# A helical minibinder against THEM4

The target, acyl-coenzyme A thioesterase THEM4 from Bacillota: MSEPFVSERDHLQGLHWQCFGCGQENRLGLRLNIRLVGDRTECTFTPIPEFQGPPGVAHSGIIATVLDEVMSQLIYAQLQLAVTRKIEITYRRPIRVGQTYYFSAWIVKQNTRIIAAKAEARDAEGNQVARARGIFAPMDEERVAKFLDKD

The starting binder, 71 residues long: DYLEGYSKETQEKVRALRQKAFAIFLKFQNRKVELGKGKSSKERRELTKEVYKELFKDNRKLQKKIKKVLQ

Folding the sequences together gives this model.
């Protein structure tokens, strides 16, 4: 079926099996399943009790990881490796253990020096519960080779 | 999307190139997954390096095309 790749539901596997965000073999990781949909990444996420910070609420660092990952995976899908330089996050509502949230990301600026992206999380009713802005620095080939050689 | 300041024709061309990039990425990602089955962590790391070196060669070609379209 030559049309299944319409970019709306393609799943990403990340850079390596042990990534904390999307690595499917990291037994302590989030094991996120991130999809390409149009020009965006999308991911559903239901925090488990092990991810809580305050009782019943996902740790803000876990949410930061999901926001970073949906932005980073979109950049990788454009055939670029980039280093996160800055992430600014606004947490608008508690993200609760056991409830499903909808994350998405998109590119807002891209040139040879930076890639700027945004991400958000929405609840099942469509209310934005968190948002992020990220600044990423593209790597040149020499830096990519050195990055991939590290253990 | 940063493309909103460009003509609709330009937006379509860049999105088509972007979709081509996504297809290339998924192909290499799927190859990585298949070749890595049953391999040690060390072997998987080496495989990942090889696959991603090839992927980033294709990146230069594709980004050059996008830049040309945006001129």
């Amino acid at each position: 079926m030559s049309e299944p790749f319409v970019s709306e539901r393609d799943h990403l596997q990340g850079l390596h099996w042990q990534c904390f965000g999307c690595g499917q073999e990291n037994r302590l990781g989030l094991r996120l399943n991130i999809r390409l949909v149009g020009d965006r990444t999308e991911c559903t996420f239901t925090p488990i009790p092990e991810f809580q910070g305050p009782p019943g609420v996902a740790h803000s660092g876990i949410i930061a990881t999901v926001l970073d990952e949906v932005m980073s995976q979109l950049i990788y899908a454009q055939l670029q490796l980039a280093v996160t330089r800055k992430i600014e996050i606004t947490y608008r509502r508690p993200i609760r253990v056991g409830q499903t949230y909808y994350f998405s990301a998109w590119i807002v600026k891209q040139n040879t020096r930076i890639i700027a992206a945004k991400a958000e999380a929405r609840d099942a009713e469509g209310n934005q519960v968190a948002r992020a802005r990220g600044i990423f620095a593209p790597m040149d080939e020499e830096r990519v080779a050195k990055f991939l050689d590290k253990d | 999307d940063y493309l909103e300041g460009y003509s609709k024709e330009t937006q379509e061309k860049v999105r088509a190139l972007r979709q081509k990039a996504f297809a290339i990425f998924l192909k290499f990602q799927n190859r990585k997954v298949e070749l890595g089955k049953g391999k040690s962590s060390k072997e998987r790391r080496e495989l990942t390096k090889e696959v991603y070196k090839e992927l980033f060669k294709d990146n230069r070609k594709l980004q050059k095309k996008i830049k040309k379209v945006l001129q």

The binder's two helices lay across a site of mixed chemistry. The target offered a loop from H11 to W17, a largely hydrophobic patch from Y76 to L81, and a helix bearing V144 and L148, bordered by the acidic E25, D39, E141 and D149. All the structures and changes in binding here came from computation, not measurement. Each candidate was made from the template, meaning the best design so far.

## The H11 loop and the L79 patch

The first candidate changed the binder's I to D at position 24 and Q to H at position 29. I24 had rested on target L79, while Q29 had hydrogen-bonded to the target backbone at H11, Q13 and G14. Predicted binding was far stronger, and this became the template.

The binder shifted, and D24 made no lasting contact. H29 kept the bond to target Q13, added one to Y76, and nestled against L12, L15 and Y76. Binder N30 also bonded to the loop. A polar ring may suit this partly hydrophobic spot, though neither mutation was tested alone.

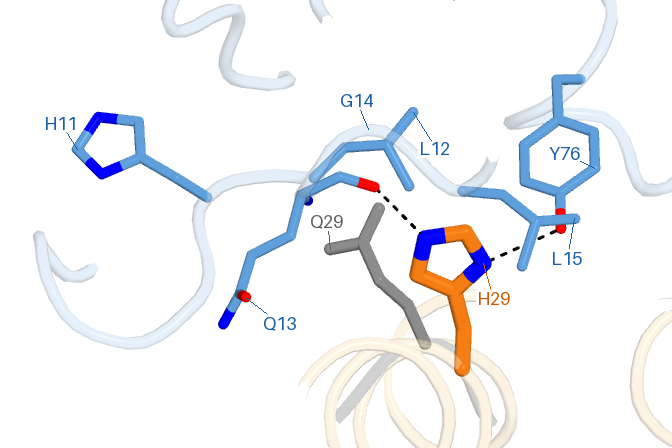
Q to H at position 29, with the old side chain gray, the new one orange, and target H11 to L15 and Y76 blue. In every panel, a dashed line is a polar contact in that particular model; only those that persist from model to model count as bonds in the text.

Next came L to E at position 35 and Q to M at position 63, neither in steady contact with the target. Predicted affinity hardly moved. The new side chains found no partners either, which probably explains why.

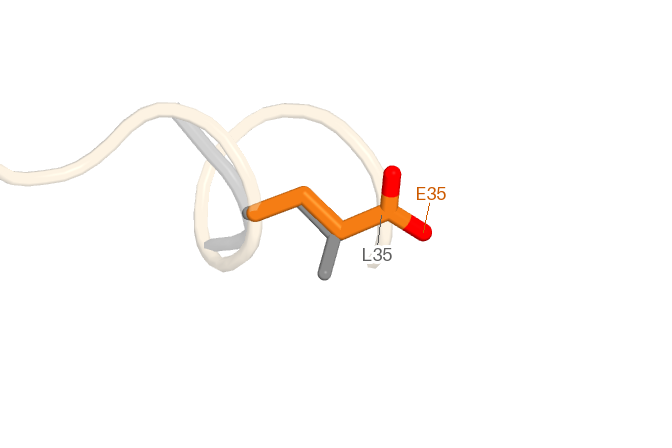
L to E at position 35, with no target residue near enough to draw.

Q to K at position 19 was paired with V to T at position 51. The glutamine had grazed target G38 and D39, and the valine had leaned on L15. The pair was predicted to be harmless. K19 made no stable contact, while T51, similar in shape to valine, still met L15.

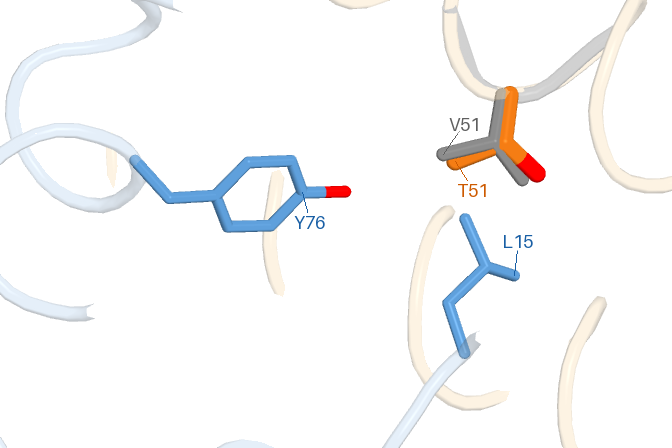
V to T at position 51, beside target L15 and Y76.

## The edges near Q110 and W17

Another candidate combined Y to E at position 2 with D to Y at position 58. Y2 had no lasting contact in the template, and D58 only brushed target L79. It outperformed the template in silico and replaced it.

E2 formed a backbone-to-backbone hydrogen bond with target Q110, and Y58 settled on L79, although binder R15 lost its salt bridge to D39. Covering the leucine with a ring plausibly helped, but either mutation could have been responsible.

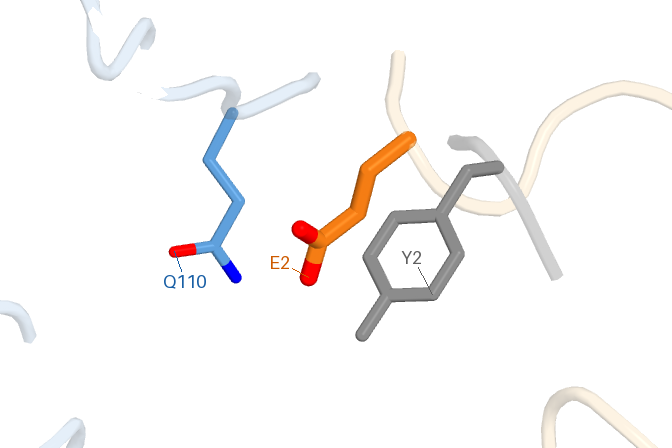
Y to E at position 2, beside target Q110.

K to F at position 32 and L to V at position 47 replaced two residues that skimmed target W17. Predicted binding was essentially unchanged. V47 sat against W17, F32 only grazed it, and binder Y58 left target L79, so small gains and losses may have cancelled.

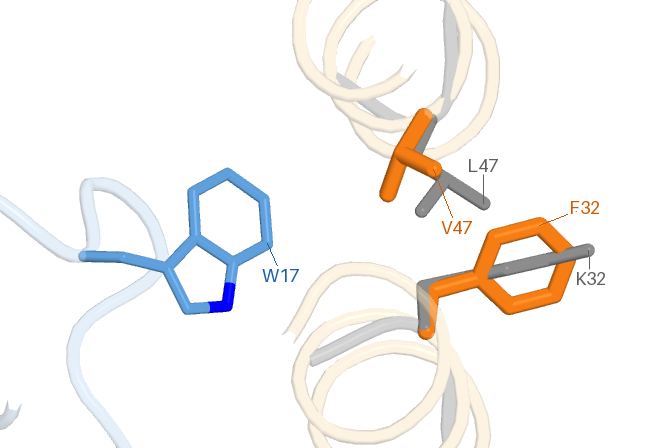
L to V at position 47 and K to F at position 32, around target W17.

## The helix from E141 to L148

Then came Y to F at position 52 and R to E at position 60. Y52 had lain among target L15, L81, V144 and L148 and hydrogen-bonded to H16; R60 had formed a salt bridge with E141. Predicted affinity was lower. F52 kept the hydrophobic contacts, but both polar links vanished, and either loss could have mattered.

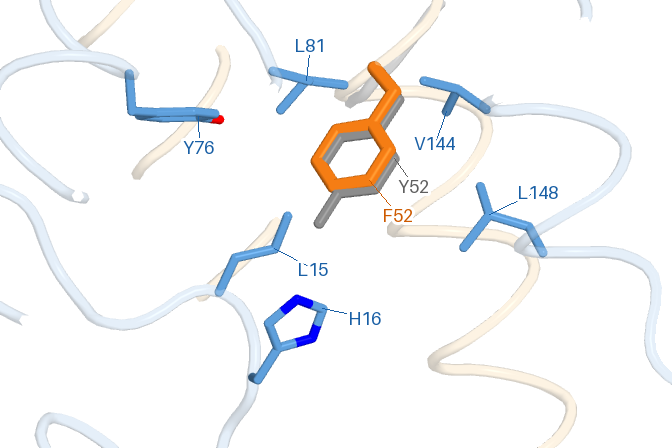
Y to F at position 52, among target L15, H16, L81, V144 and L148.

Y to F at position 52 was also tried with F to N at position 56, whose ring had covered target L81, D140, E141 and V144. This candidate underperformed in silico. The H16 bond was again missing, and N56 reached only E141, suggesting that a small polar group covered this surface poorly.

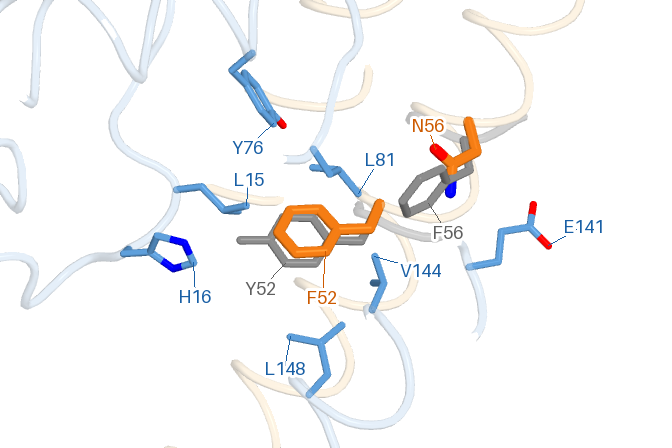
Y to F at position 52 and F to N at position 56, near target H16, L81, E141 and V144.

T to K at position 48 and F to E at position 56 replaced a threonine on target L148 and that same ring. Predicted binding was weaker. K48 reached target L15, H16 and the backbone of K150, but E56 held nothing steadily, and binder K49 lost its salt bridge to D149. Putting an acid near target E141 in place of a ring may have outweighed the new contacts.

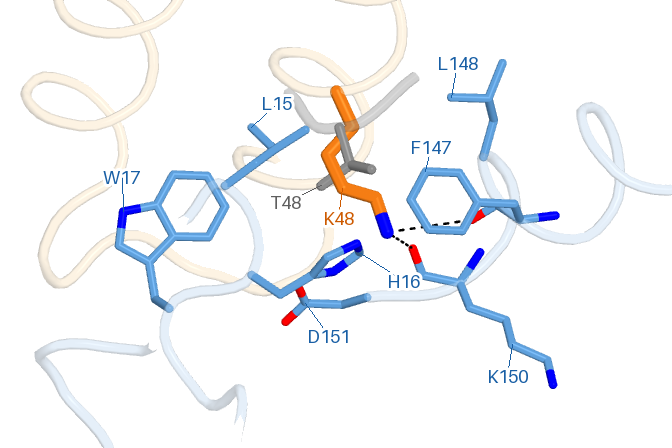
T to K at position 48, near target L15, H16, L148 and K150.

## Around H16, W17 and E25

The next mutations were E to M at position 2 and R to E at position 44. E2 had bonded to the backbone of target Q110, while R44 had lain against W17 and paired with E25. Predicted affinity was far lower. The backbone bond and salt bridge both disappeared, and E44 merely brushed H16 and W17. Repulsion from E25 was a likely contributor, though not an isolated one.

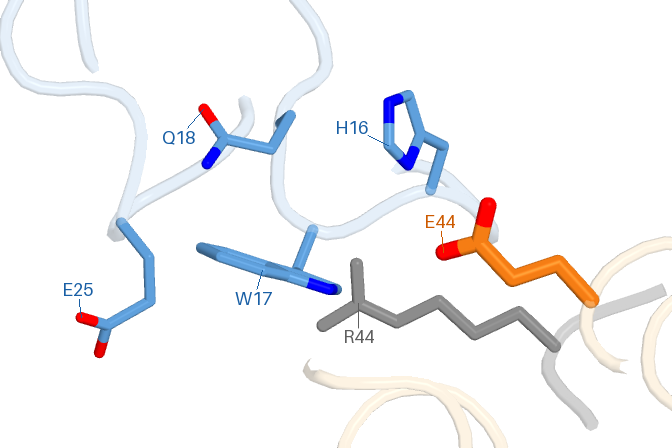
R to E at position 44, near target H16, W17 and E25.

R to G at position 44 and Y to W at position 52 altered the partners of target E25 and H16 together. The combination was predicted to be very harmful. The binder could not be placed reliably, so there were no contacts to interpret. The lost charge, the bulkier ring or both might have been responsible.

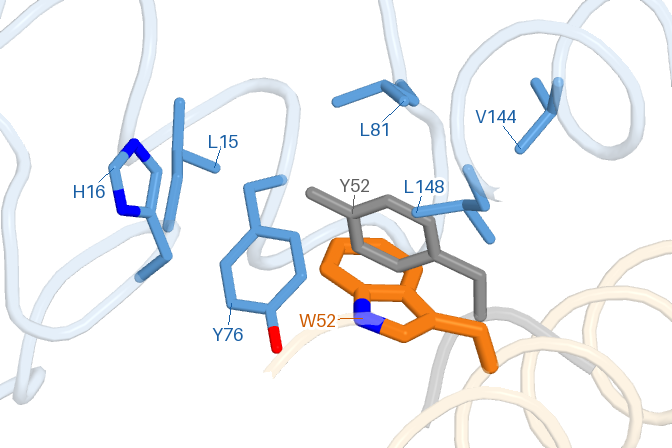
Y to W at position 52, with target L15, H16, L81, V144 and L148.

## Y76, L81 and their neighbours

F to W at position 25 came with H to L at position 29. F25 had touched target Y76 and L79, and H29 had hydrogen-bonded to Q13 and Y76. Predicted binding was far weaker.

W25 kept the old contacts and gained a bond to Y76. L29 still touched L15 and Y76 but lost both hydrogen bonds, and binder F22 and L26 gave up some packing. The site may need histidine's polarity, or the larger ring may have displaced its neighbours.

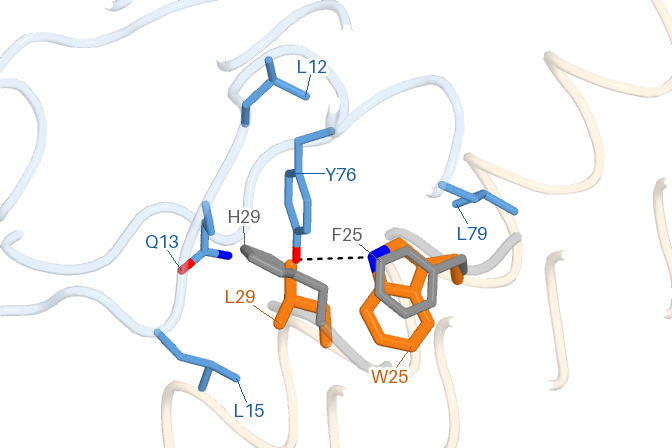
H to L at position 29 and F to W at position 25, near target Q13, L15, Y76 and L79.

Another candidate carried R to Y at position 15 and L to Y at position 55. R15 had scarcely reached target D39, whereas L55 had fitted against Y76, L79, Q80 and L81. In silico, it underperformed. Yet Y15 bonded to the target backbone at G38 and D39, and Y55 kept its packing while bonding to the backbone at Y76, Q80 and L81. The contacts did not explain the decline.

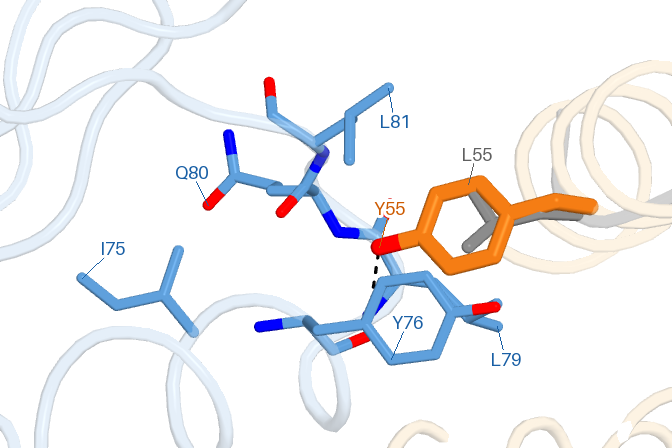
L to Y at position 55, against target Y76, L79, Q80 and L81.

Y to F at position 52 returned with F to M at position 56, changing both rings that touched target L81 and V144. Predicted affinity fell. F52 lacked the H16 bond, and M56 kept E141 and V144 but lost L81 and D140. A flexible chain may be a poor substitute for the ring, although the missing hydroxyl could also account for the result.

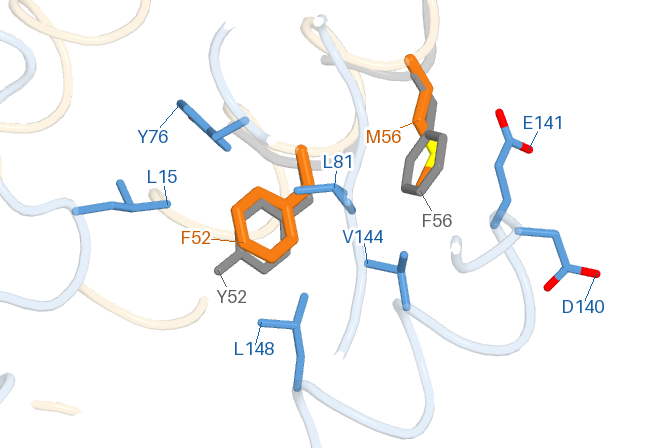
Y to F at position 52 and F to M at position 56, near target L81, D140, E141 and V144.

## The polar rim and the Q78 region

R to K at position 18 and R to K at position 44 replaced one arginine that grazed target Q78 and Q110 and another that engaged W17 and E25. Predicted binding held steady. Both lysines kept those contacts, suggesting that a long, positive side chain was enough at position 44.

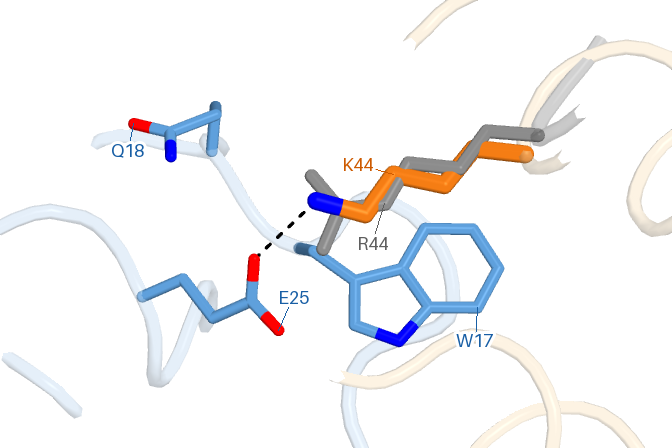
R to K at position 44, beside target W17, Q18 and E25.

R to K at position 18 was then joined by Q to L at position 19, where the template's glutamine bonded to the backbone of target G38. These mutations were predicted to be harmless. K18 still brushed Q78, and L19 rested on G38, so the hydrogen bond seemed replaceable.

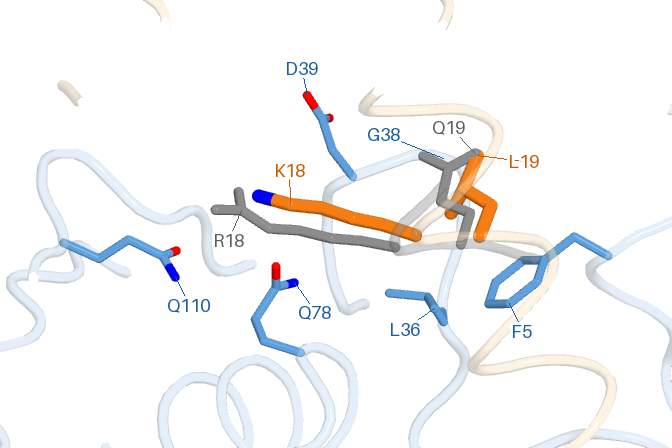
Q to L at position 19 and R to K at position 18, near target G38, D39 and Q78.

R to K at position 44, opposite target E25, was combined with R to E at position 45, where the arginine touched D151. There was little change in predicted affinity. K44 preserved the contacts with W17 and E25, while E45 let go of D151, apparently a dispensable partner.

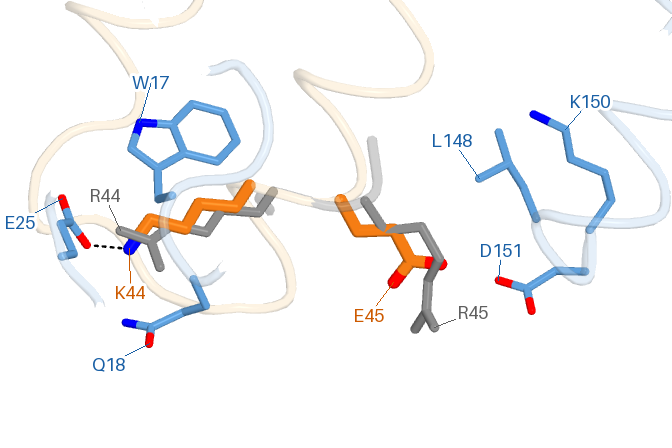
R to K at position 44 and R to E at position 45, near target W17, E25 and D151.

D to T at position 1 accompanied L to Y at position 55. D1 had skimmed target K109 and Q110, and L55 had occupied the patch from Y76 to L81. Predicted binding was weaker. T1 grazed target V108, and Y55 again added backbone hydrogen bonds. Two declines with different partners pointed to the tyrosine, perhaps because burying its hydroxyl or fitting its bulk cost more than the bonds returned.

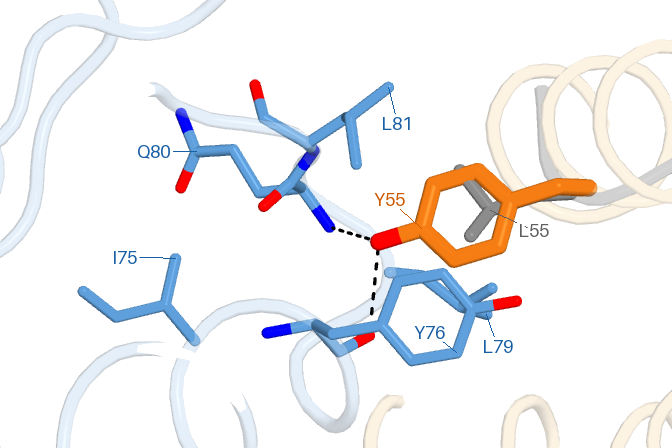
L to Y at position 55, with target I75, Y76 and L79 to L81.

## The whole interface

The best design was the fourth candidate, with far stronger predicted binding than the start and a confidently modelled interface. It carried Y to E at position 2, I to D at position 24, Q to H at position 29 and D to Y at position 58.

Its sequence: DELEGYSKETQEKVRALRQKAFADFLKFHNRKVELGKGKSSKERRELTKEVYKELFKYNRKLQKKIKKVLQ

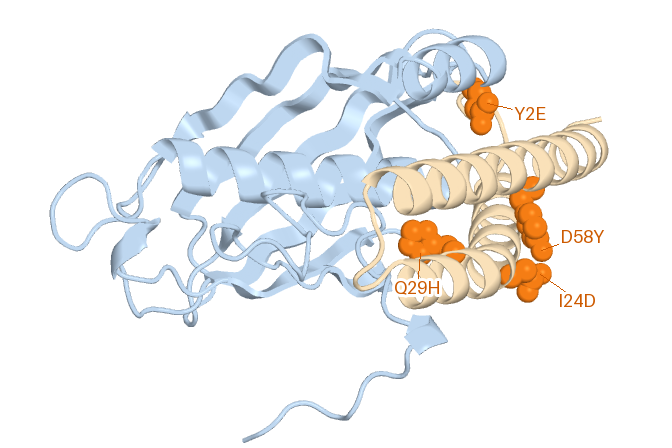
The final complex, with the target pale blue, the binder pale orange and the mutated side chains as orange spheres.

The predictions favored a hydrophobic centre, with binder F22, F25, L55 and Y58 around target Y76 and L79, and the rings of Y52 and F56 over L81 and V144. They also favored particular polar groups on the binder: histidine at 29 linking target Q13 and Y76, tyrosine at 52 reaching H16, and arginine or lysine at 44 facing E25. The salt bridges from binder K49 and R60 may have helped too, while positions 18, 19, 32, 35, 45, 47, 51 and 63 tolerated the changes tried.

Because mutations came in pairs, individual preferences remained inferences. Still, the predictions argued against glutamate or glycine at 44, replacing Y52 or F56, tyrosine at 55, and leucine at 29 combined with tryptophan at 25. They favored matching shape and charge over simply adding hydrogen bonds.